The target was a DUF1353 domain-containing protein from Halomonas.

Target sequence: MQVEIPHRLLTTRAPSDAPAPWARHATRWMVASTWVVIADGKRFEIPVGFVFDGSSVPRLLWWLWPPGYAPAWEAACFHDWCYAFGYRRVSKRFADDAFRSIMLRQGARPWIARIFHAAVSRFGRGGW

Starting binder sequence: MSEIVKILLENYKKYDNVYIESNDDYGGQYQLIFDSDDIIKSYTLTYDEYVEAYKVWEELKRQ

Modelled complex:
């Protein structure tokens, strides 16, 4: 998959008080400025105010690479958005492939990106 | 009229599909999504914006 990211993702810490029966992470990030991802020629404008924590990634990967692992950070934002809001327009396969491609772009070693891709492919569940 | 309603009215017919989504899995977030073949543009909504925009969106759908 071809991925272009013209400007790096800018985030702040999300408000700590969000109600979440699914709250699996202590740290949640909020998109601070509209973030553009161009994946296979389609432009995605991820909005300011989107809160993410990498929860679209299976929990078991946390034990290998904690949330905030730099190569996975932008990938987790886009992947969370696809799973939470993009599922009507992109397939699960598209989202999972984009996760790997963004990780590689951010300097992840290929075998690490393959582990993440395999994990989200087998165990990830979104709005599909 | 709020800013989000202006955005919705200005863009409703410019895009192939327009959705208002809520997602409780991510802390009760709401988004207005404009979608076409080559672009998806989205806006995060507060709860009050979501309520207001949903009414307008429902009326636009009936036209």
């Amino acid at each position: 998959m071809q991925v272009e990211i013209p400007h790096r993702l800018l985030t702040t810490r999300a408000p700590s008080d969000a109600p979440a029966p699914w709250a699996r992470h202590a740290t949640r990030w909020m998109v601070a400025s509209t973030w553009v991802v161009i994946a296979d020629g389609k432009r995605f404008e991820i909005p300011v105010g989107f809160v993410f924590d990498g929860s679209s990634v299976p929990r078991l990967l946390w034990w290998l690479w904690p949330p905030g692992y730099a190569p996975a950070w932008e990938a987790a934002c886009f992947h969370d958005w696809c799973y939470a809001f993009g599922y009507r327009r992109v397939s699960k396969r598209f989202a999972d492939d984009a996760f790997r491609s963004i990780m590689l772009r951010q300097g992840a070693r290929p075998w690490i990106a393959r582990i993440f891709h395999a994990a989200v492919s087998r165990f990830g569940r979104g709005g599909w | 009229m709020s800013e989000i309603v202006k955005i919705l009215l200005e863009n409703y017919k410019k895009y192939d599909n327009v959705y208002i989504e809520s997602n409780d899995d991510y802390g009760g977030q709401y988004q207005l999504i404009f979608d076409s073949d080559d672009i998806i543009k989205s806006y995060t909504l507060t709860y009050d914006e979501y309520v207001e925009a949903y009414k307008v969106w429902e009326e636009l759908k009936r036209q």

Every structure and binding outcome described here was predicted by computation, and none was measured in an experiment.

The first mutant carried Y26→N in a loop of the binder, and its predicted binding was weaker than that of the starting design. The tyrosine had rested against D80 and A84 on a target helix. With asparagine there, the model could not place the binder reliably, so there were no new contacts to inspect. In this particular design, the smaller side chain may have offered the helix too little surface. The starting design remained the current lead.

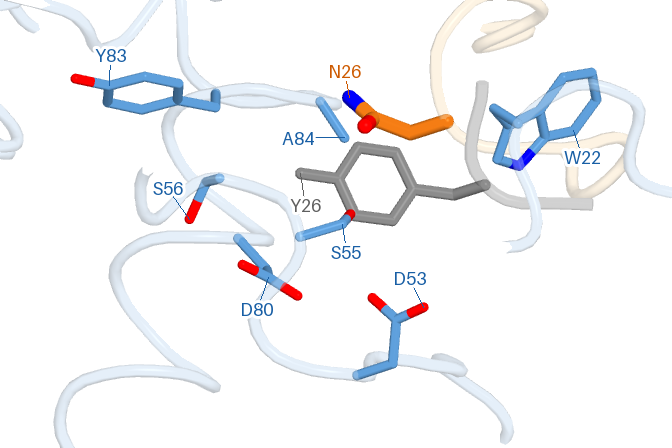
Y26→N, with the mutant laid onto the earlier design's pose, showing the old side chain in gray, the new one in orange and target residues including D53, D80 and A84 in blue. Only one of the repeated predictions is pictured each time, with dashes for its possible hydrogen bonds; some don't hold up in repeat predictions, and the text doesn't count them.

E21→R, in the binder's first strand, also gave a poorer predicted binder. The glutamate had lain against target F85 and R88, with a hydrogen bond to Y87 and a salt bridge to R88. The mutant's position on the target was uncertain, but a plausible reading was that arginine brought a positive charge up to the already positive R88. The substitution was dropped.

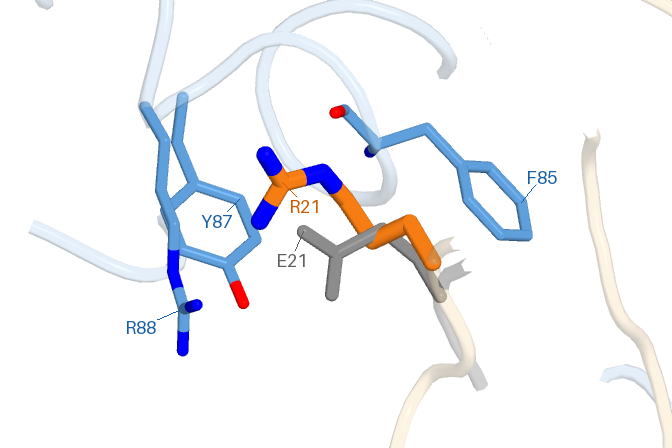
E21→R on the binder, with target F85, Y87 and R88.

With S22→A, one step along the same strand, the modelled interaction got stronger. Neither the serine nor the alanine touched the target consistently, so the contacts did not explain the gain. Removing the hydroxyl may have changed how the strand sat within the binder's own fold. This mutant became the current lead.

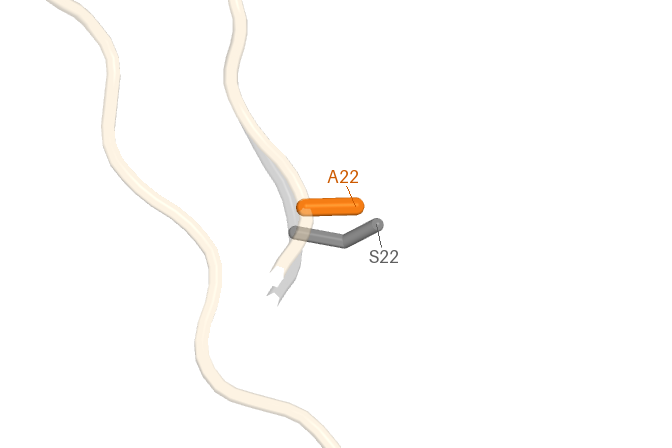
S22→A on the binder, with no target residue near enough to be drawn.

In the binder's second strand, Q29→D was predicted to impair binding severely. The glutamine had touched target P19, V51 and F85 and made a hydrogen bond to the backbone of V51, whereas the mutant yielded no dependable complex. Aspartate, being shorter, charged and without an amide to donate a hydrogen bond, was probably a poor match for a backbone surrounded by nonpolar side chains. Q29 stayed.

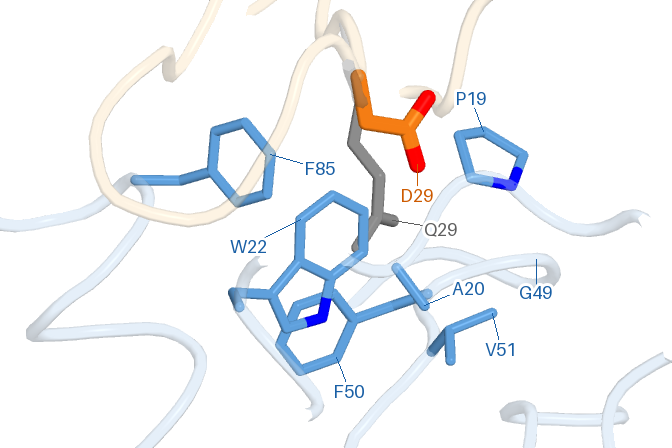
Q29→D on the binder, among target residues including P19, F50, V51 and F85.

Predicted binding was also far weaker after S36→D, at the end of the second strand. The serine had bonded to target K42 through its backbone, which aspartate could in principle do too, so that contact did not explain why the model no longer settled on a binding arrangement. The new charge fell among the binder's own D35, D37 and D38, and crowding so many acids together may have distorted the turn. The current lead kept its serine.

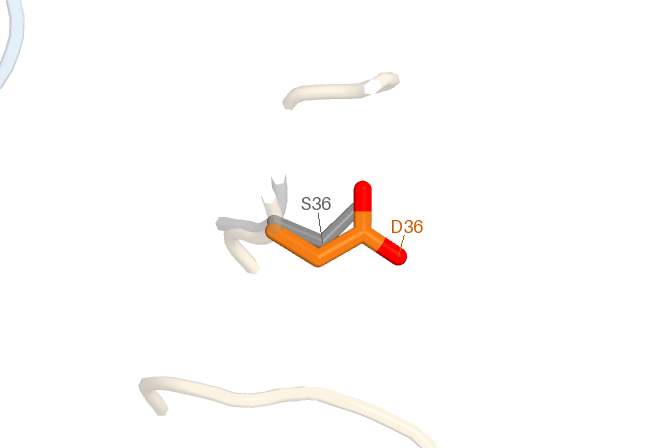
S36→D on the binder, where no target residue lay close enough to show.

The next mutant, Y26→I, was a poorer predicted binder than the current lead and was set aside. In the lead, which now carried A22, the loop tyrosine lay against target P21 and A23, a different patch from the one it had started on. Isoleucine met target W22 instead. Farther away, binder Y19 and E21 lost their close fit against target R88, and E21 lost its hydrogen bond to Y87, which suggested that the loop substitution had shifted the seating of the first strand.

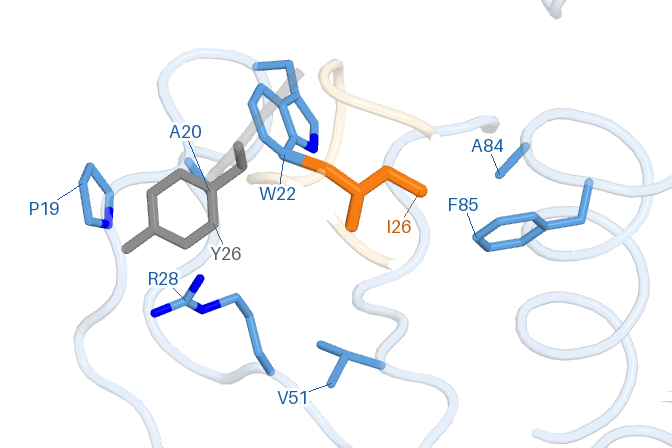
Y26→I on the binder, with target residues including P19, W22, V51 and A84.

D35→N, in the second strand, made the modelled interaction much weaker. The aspartate had formed salt bridges with target K42 and R89 and nestled against the latter. Asparagine offered nearly the same size and shape without the charge, yet the mutant could not be positioned with any certainty. That pointed to the negative charge as the feature this basic patch needed, and D35 was retained.

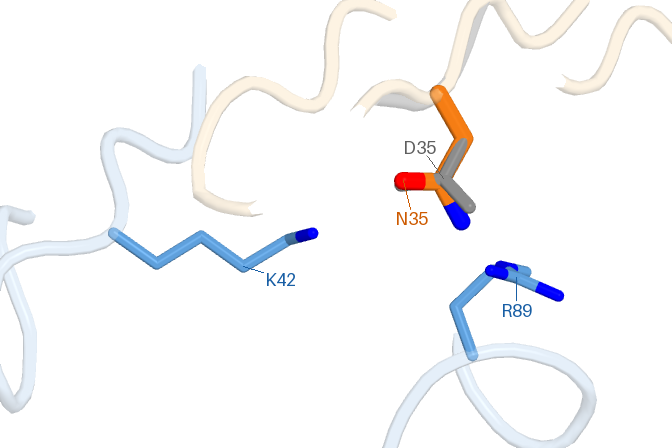
D35→N, with the mutant laid onto the earlier design's pose beside target K42 and R89.

The loop substitution D25→A was predicted to improve binding. The aspartate had only grazed target P21 and W22, and the alanine made no lasting contact, so no new interaction accounted for the result. Perhaps it helped to remove a charge from beside those nonpolar rings, or perhaps the loop settled differently. The current lead now carried both A22 and A25.

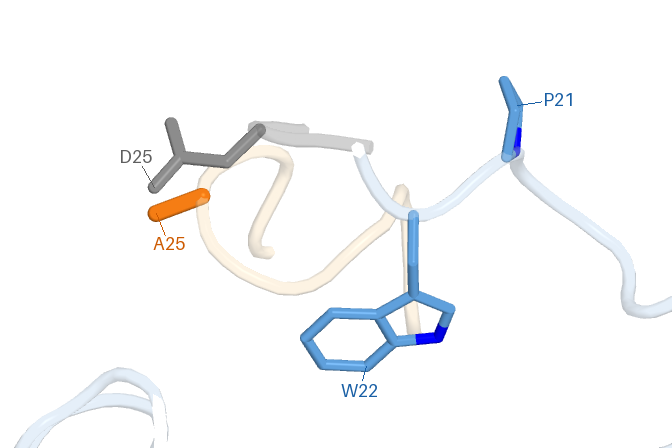
D25→A on the binder, next to target P21 and W22.

Back in the first strand, E21→M produced a better predicted binder. Methionine gave up the glutamate's salt bridge to target R88 and its hydrogen bond to Y87, and instead lay against F85, Y87 and R88. Aromatic rings and the hydrocarbon stem of an arginine could make a good bed for a flexible nonpolar side chain, which would also cost less than a carboxylate to take out of water. In hindsight, E21→R had probably suffered more from adding a positive charge than from losing the salt bridge. M21 joined the two alanines in the current lead.

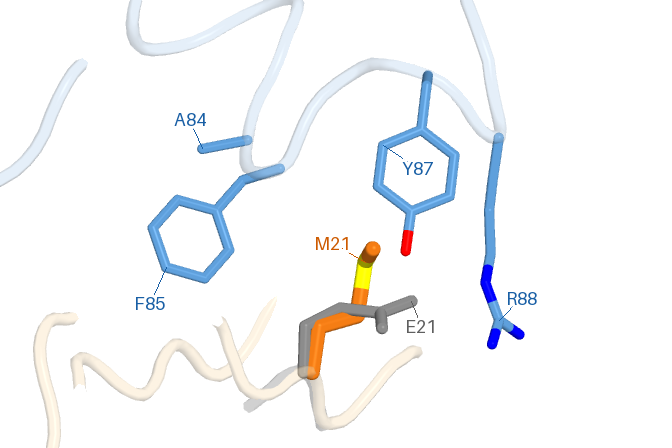
E21→M on the binder, with target A84, F85, Y87 and R88.

Y26→N was then tried on this new background, and predicted binding was essentially unchanged. By now the binder's tyrosine sat against target V51, F52 and D53, with a hydrogen bond to D53. Asparagine touched target R28 and V51, bonding to R28 through its own backbone and also to the backbone of V51. One set of contacts apparently made up for the other, so the cost of this substitution depended on the design around it. With no gain, the current lead kept Y26.

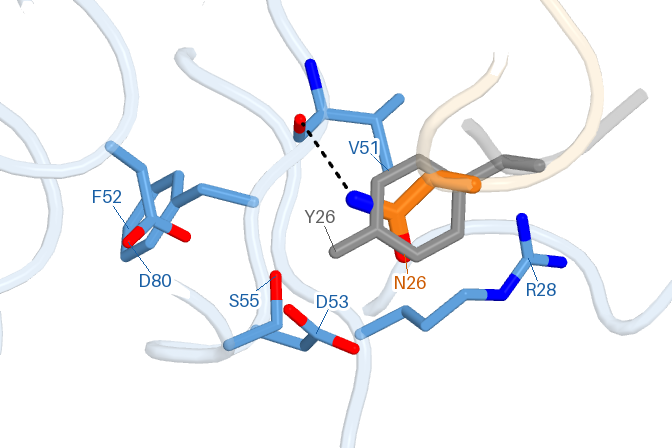
Y26→N on the binder, among target residues including R28, V51, F52 and D53.

D35→N was repeated as well, and the mutant was far less likely to bind, by the model. The aspartate in the current lead still paired with target K42 and R89, and the neutral amide again left the binder without a trustworthy placement. The apparent need for this charge had outlasted the improvements elsewhere, and the mutant was discarded.

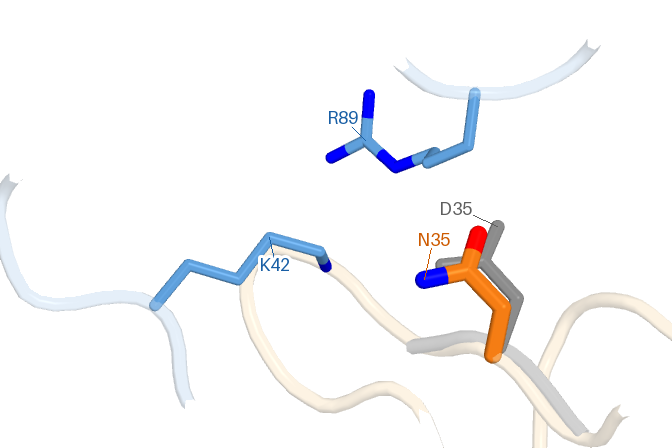
D35→N near target K42 and R89, with the mutant superimposed on the earlier design's pose.

After I33→V, in the second strand, the modelled interaction got much weaker. Isoleucine had reached target F85, while valine, only one carbon smaller, had no persistent contact with the target. Since both were nonpolar and well suited to a strand, the likeliest cause was the loss of reach toward the aromatic ring. The current lead held on to I33.

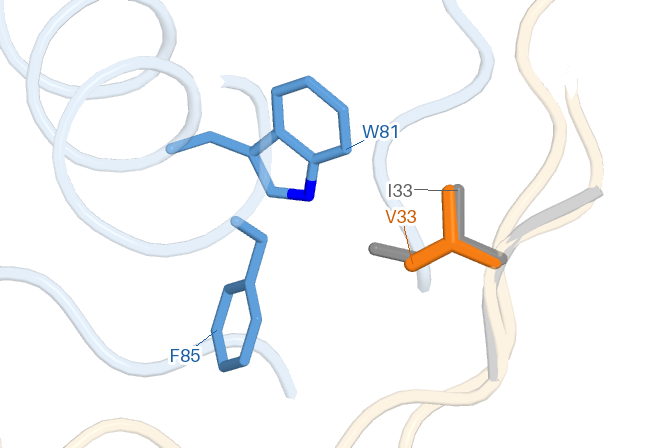
I33→V on the binder, with target W81 and F85.

Q31→G, two positions back along that strand, gave a much poorer predicted binder. The glutamine had fitted against target P47 and F85 and made a hydrogen bond to W81. Glycine merely brushed F85. Removing the side chain probably left a hollow in the interface and deprived the tryptophan of its partner, and glycine's flexibility may also have loosened the strand. It was not carried forward.

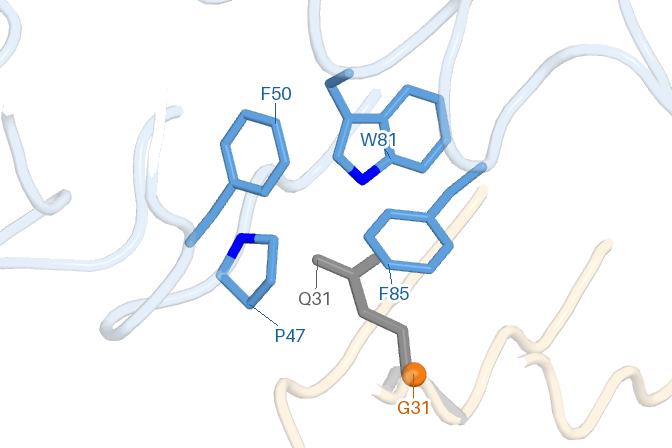
Q31→G on the binder, with target P47, F50, W81 and F85.

In the binder's third strand, T44→N left predicted binding about where it was. Threonine had touched target G49 and made hydrogen bonds to the backbone of V48 and F50. Asparagine touched P47 and G49 and bonded to the backbone of G49 instead. This target loop seemed able to offer a backbone partner to either polar side chain. T44 remained in the current lead.

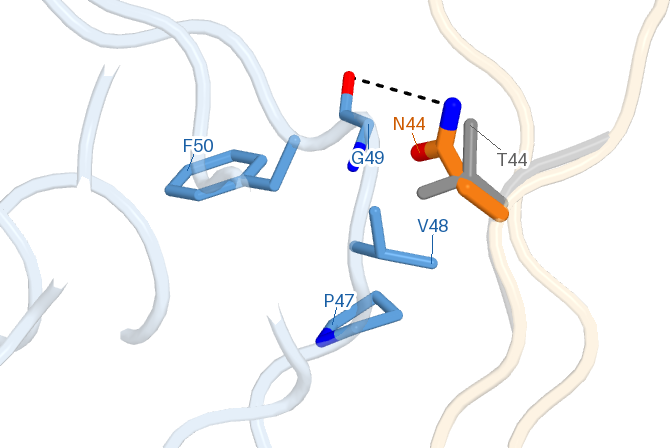
T44→N on the binder, alongside target P47, V48, G49 and F50.

The mutant with K41→R, also in the third strand, was about as likely to bind as the current lead, by the model. Lysine had leaned on target E45, and arginine kept that contact while adding a salt bridge to it. Meanwhile, binder T44 lost its hydrogen bond to the backbone of target F50. The gain and the loss may have cancelled, or the new ion pair may have been worth little in competition with water. The lysine was kept.

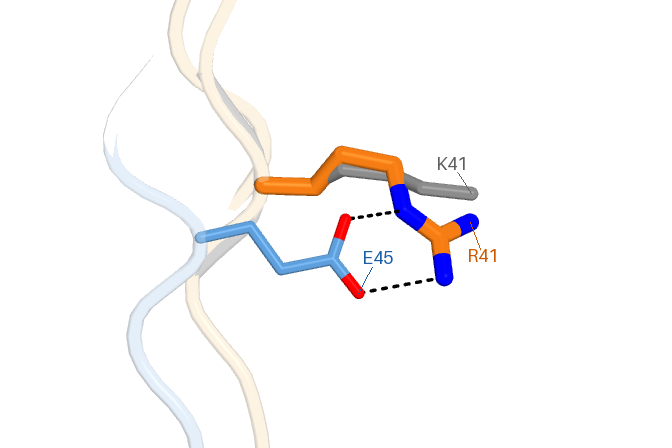
K41→R on the binder, with target E45.

Y26→T made no appreciable difference to the modelled interaction. The tyrosine's contacts with target V51, F52 and D53 disappeared, including its hydrogen bond, and threonine only skimmed P19, A20, P21 and A84. That so much contact could go at so little cost suggested that this loop position contributed little in the current lead. The substitution was not adopted.

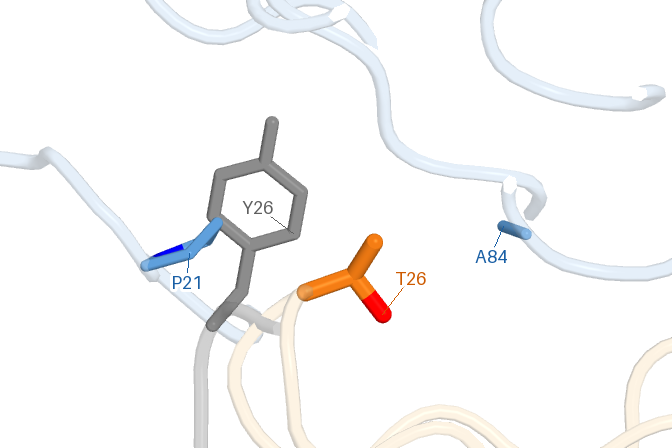
Y26→T, with the old binder laid onto the new pose near target P21 and A84.

D35→P was predicted to impair binding sharply. Where the binder's aspartate had paired with target K42 and R89, proline had no charge to offer, and the model found no convincing way to seat the mutant. Proline's constrained ring and missing backbone amide hydrogen might also have disturbed the strand, although the asparagine mutants had suggested that losing the charge was enough. D35 stayed in place.

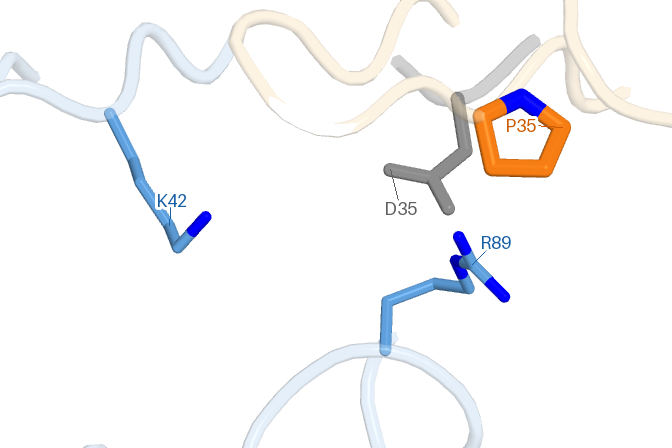
D35→P on the binder, with target K42 and R89.

With S42→M in the third strand, predicted binding was far weaker. The small serine had rested on target P47, and methionine spread across E45, I46, P47 and W81. At the same time, binder Q31 lost contact with target P47, and binder I33 lost contact with target F85. The bulkier side chain probably wedged the second strand away from the target, removing the same F85 contact that had vanished with I33→V. The current lead was left as it was.

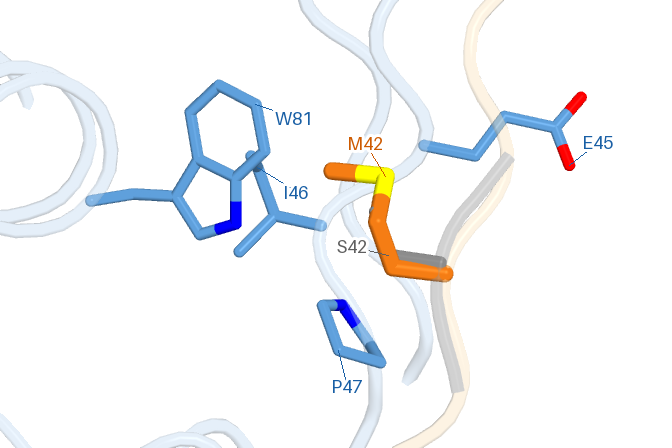
S42→M on the binder, with target E45, I46, P47 and W81.

The best design overall combined S22→A, D25→A and E21→M. It was a far better predicted binder than the starting design, and its interface was modelled with confidence.

Final binder sequence: MSEIVKILLENYKKYDNVYIMANDAYGGQYQLIFDSDDIIKSYTLTYDEYVEAYKVWEELKRQ

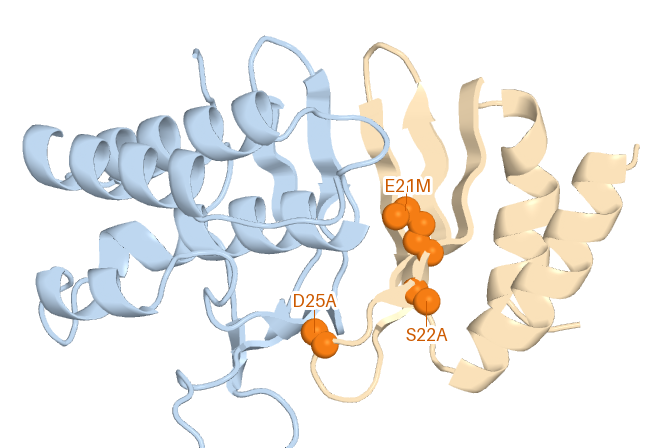
The whole final complex, with the target in pale blue, the binder in pale orange and the side chains that differed from the start as orange spheres.

Taken together, the predictions favored a binder whose strands fitted closely around target F85 and neighboring W81 and P47. On the binder, that meant a nonpolar side chain with the reach of isoleucine at 33, glutamine at 31 to bond with target W81, and glutamine at 29 to reach the backbone of target V51. Shorter replacements at each position were heavily penalized, as was extra bulk in place of the binder's small S42. At binder position 21, facing target F85, Y87 and R88, nonpolar methionine was preferred to glutamate, while arginine was disfavored.

The predictions also favored a negative charge at binder position 35, paired with target K42 and R89, but not an additional one at 36. Nearby, binder D38 and I40 made backbone hydrogen bonds with the target strand at R43 and E45, although no substitution tested those positions. Alanine was preferred at binder positions 22 and 25, for reasons the contacts left open. There was more freedom at 41, which took either lysine or arginine, and at 44, which took either threonine or asparagine. Position 26 accepted smaller polar residues in the improved design, despite being sensitive earlier.

What the model favored, then, was keeping the close fit around target F85, the acid facing target K42 and R89, and a nonpolar residue at binder position 21. It argued against trimming the second strand's interface side chains, neutralizing that acid or crowding it with another, placing a positive charge beside target R88, and adding bulk that won contacts at its neighbors' expense.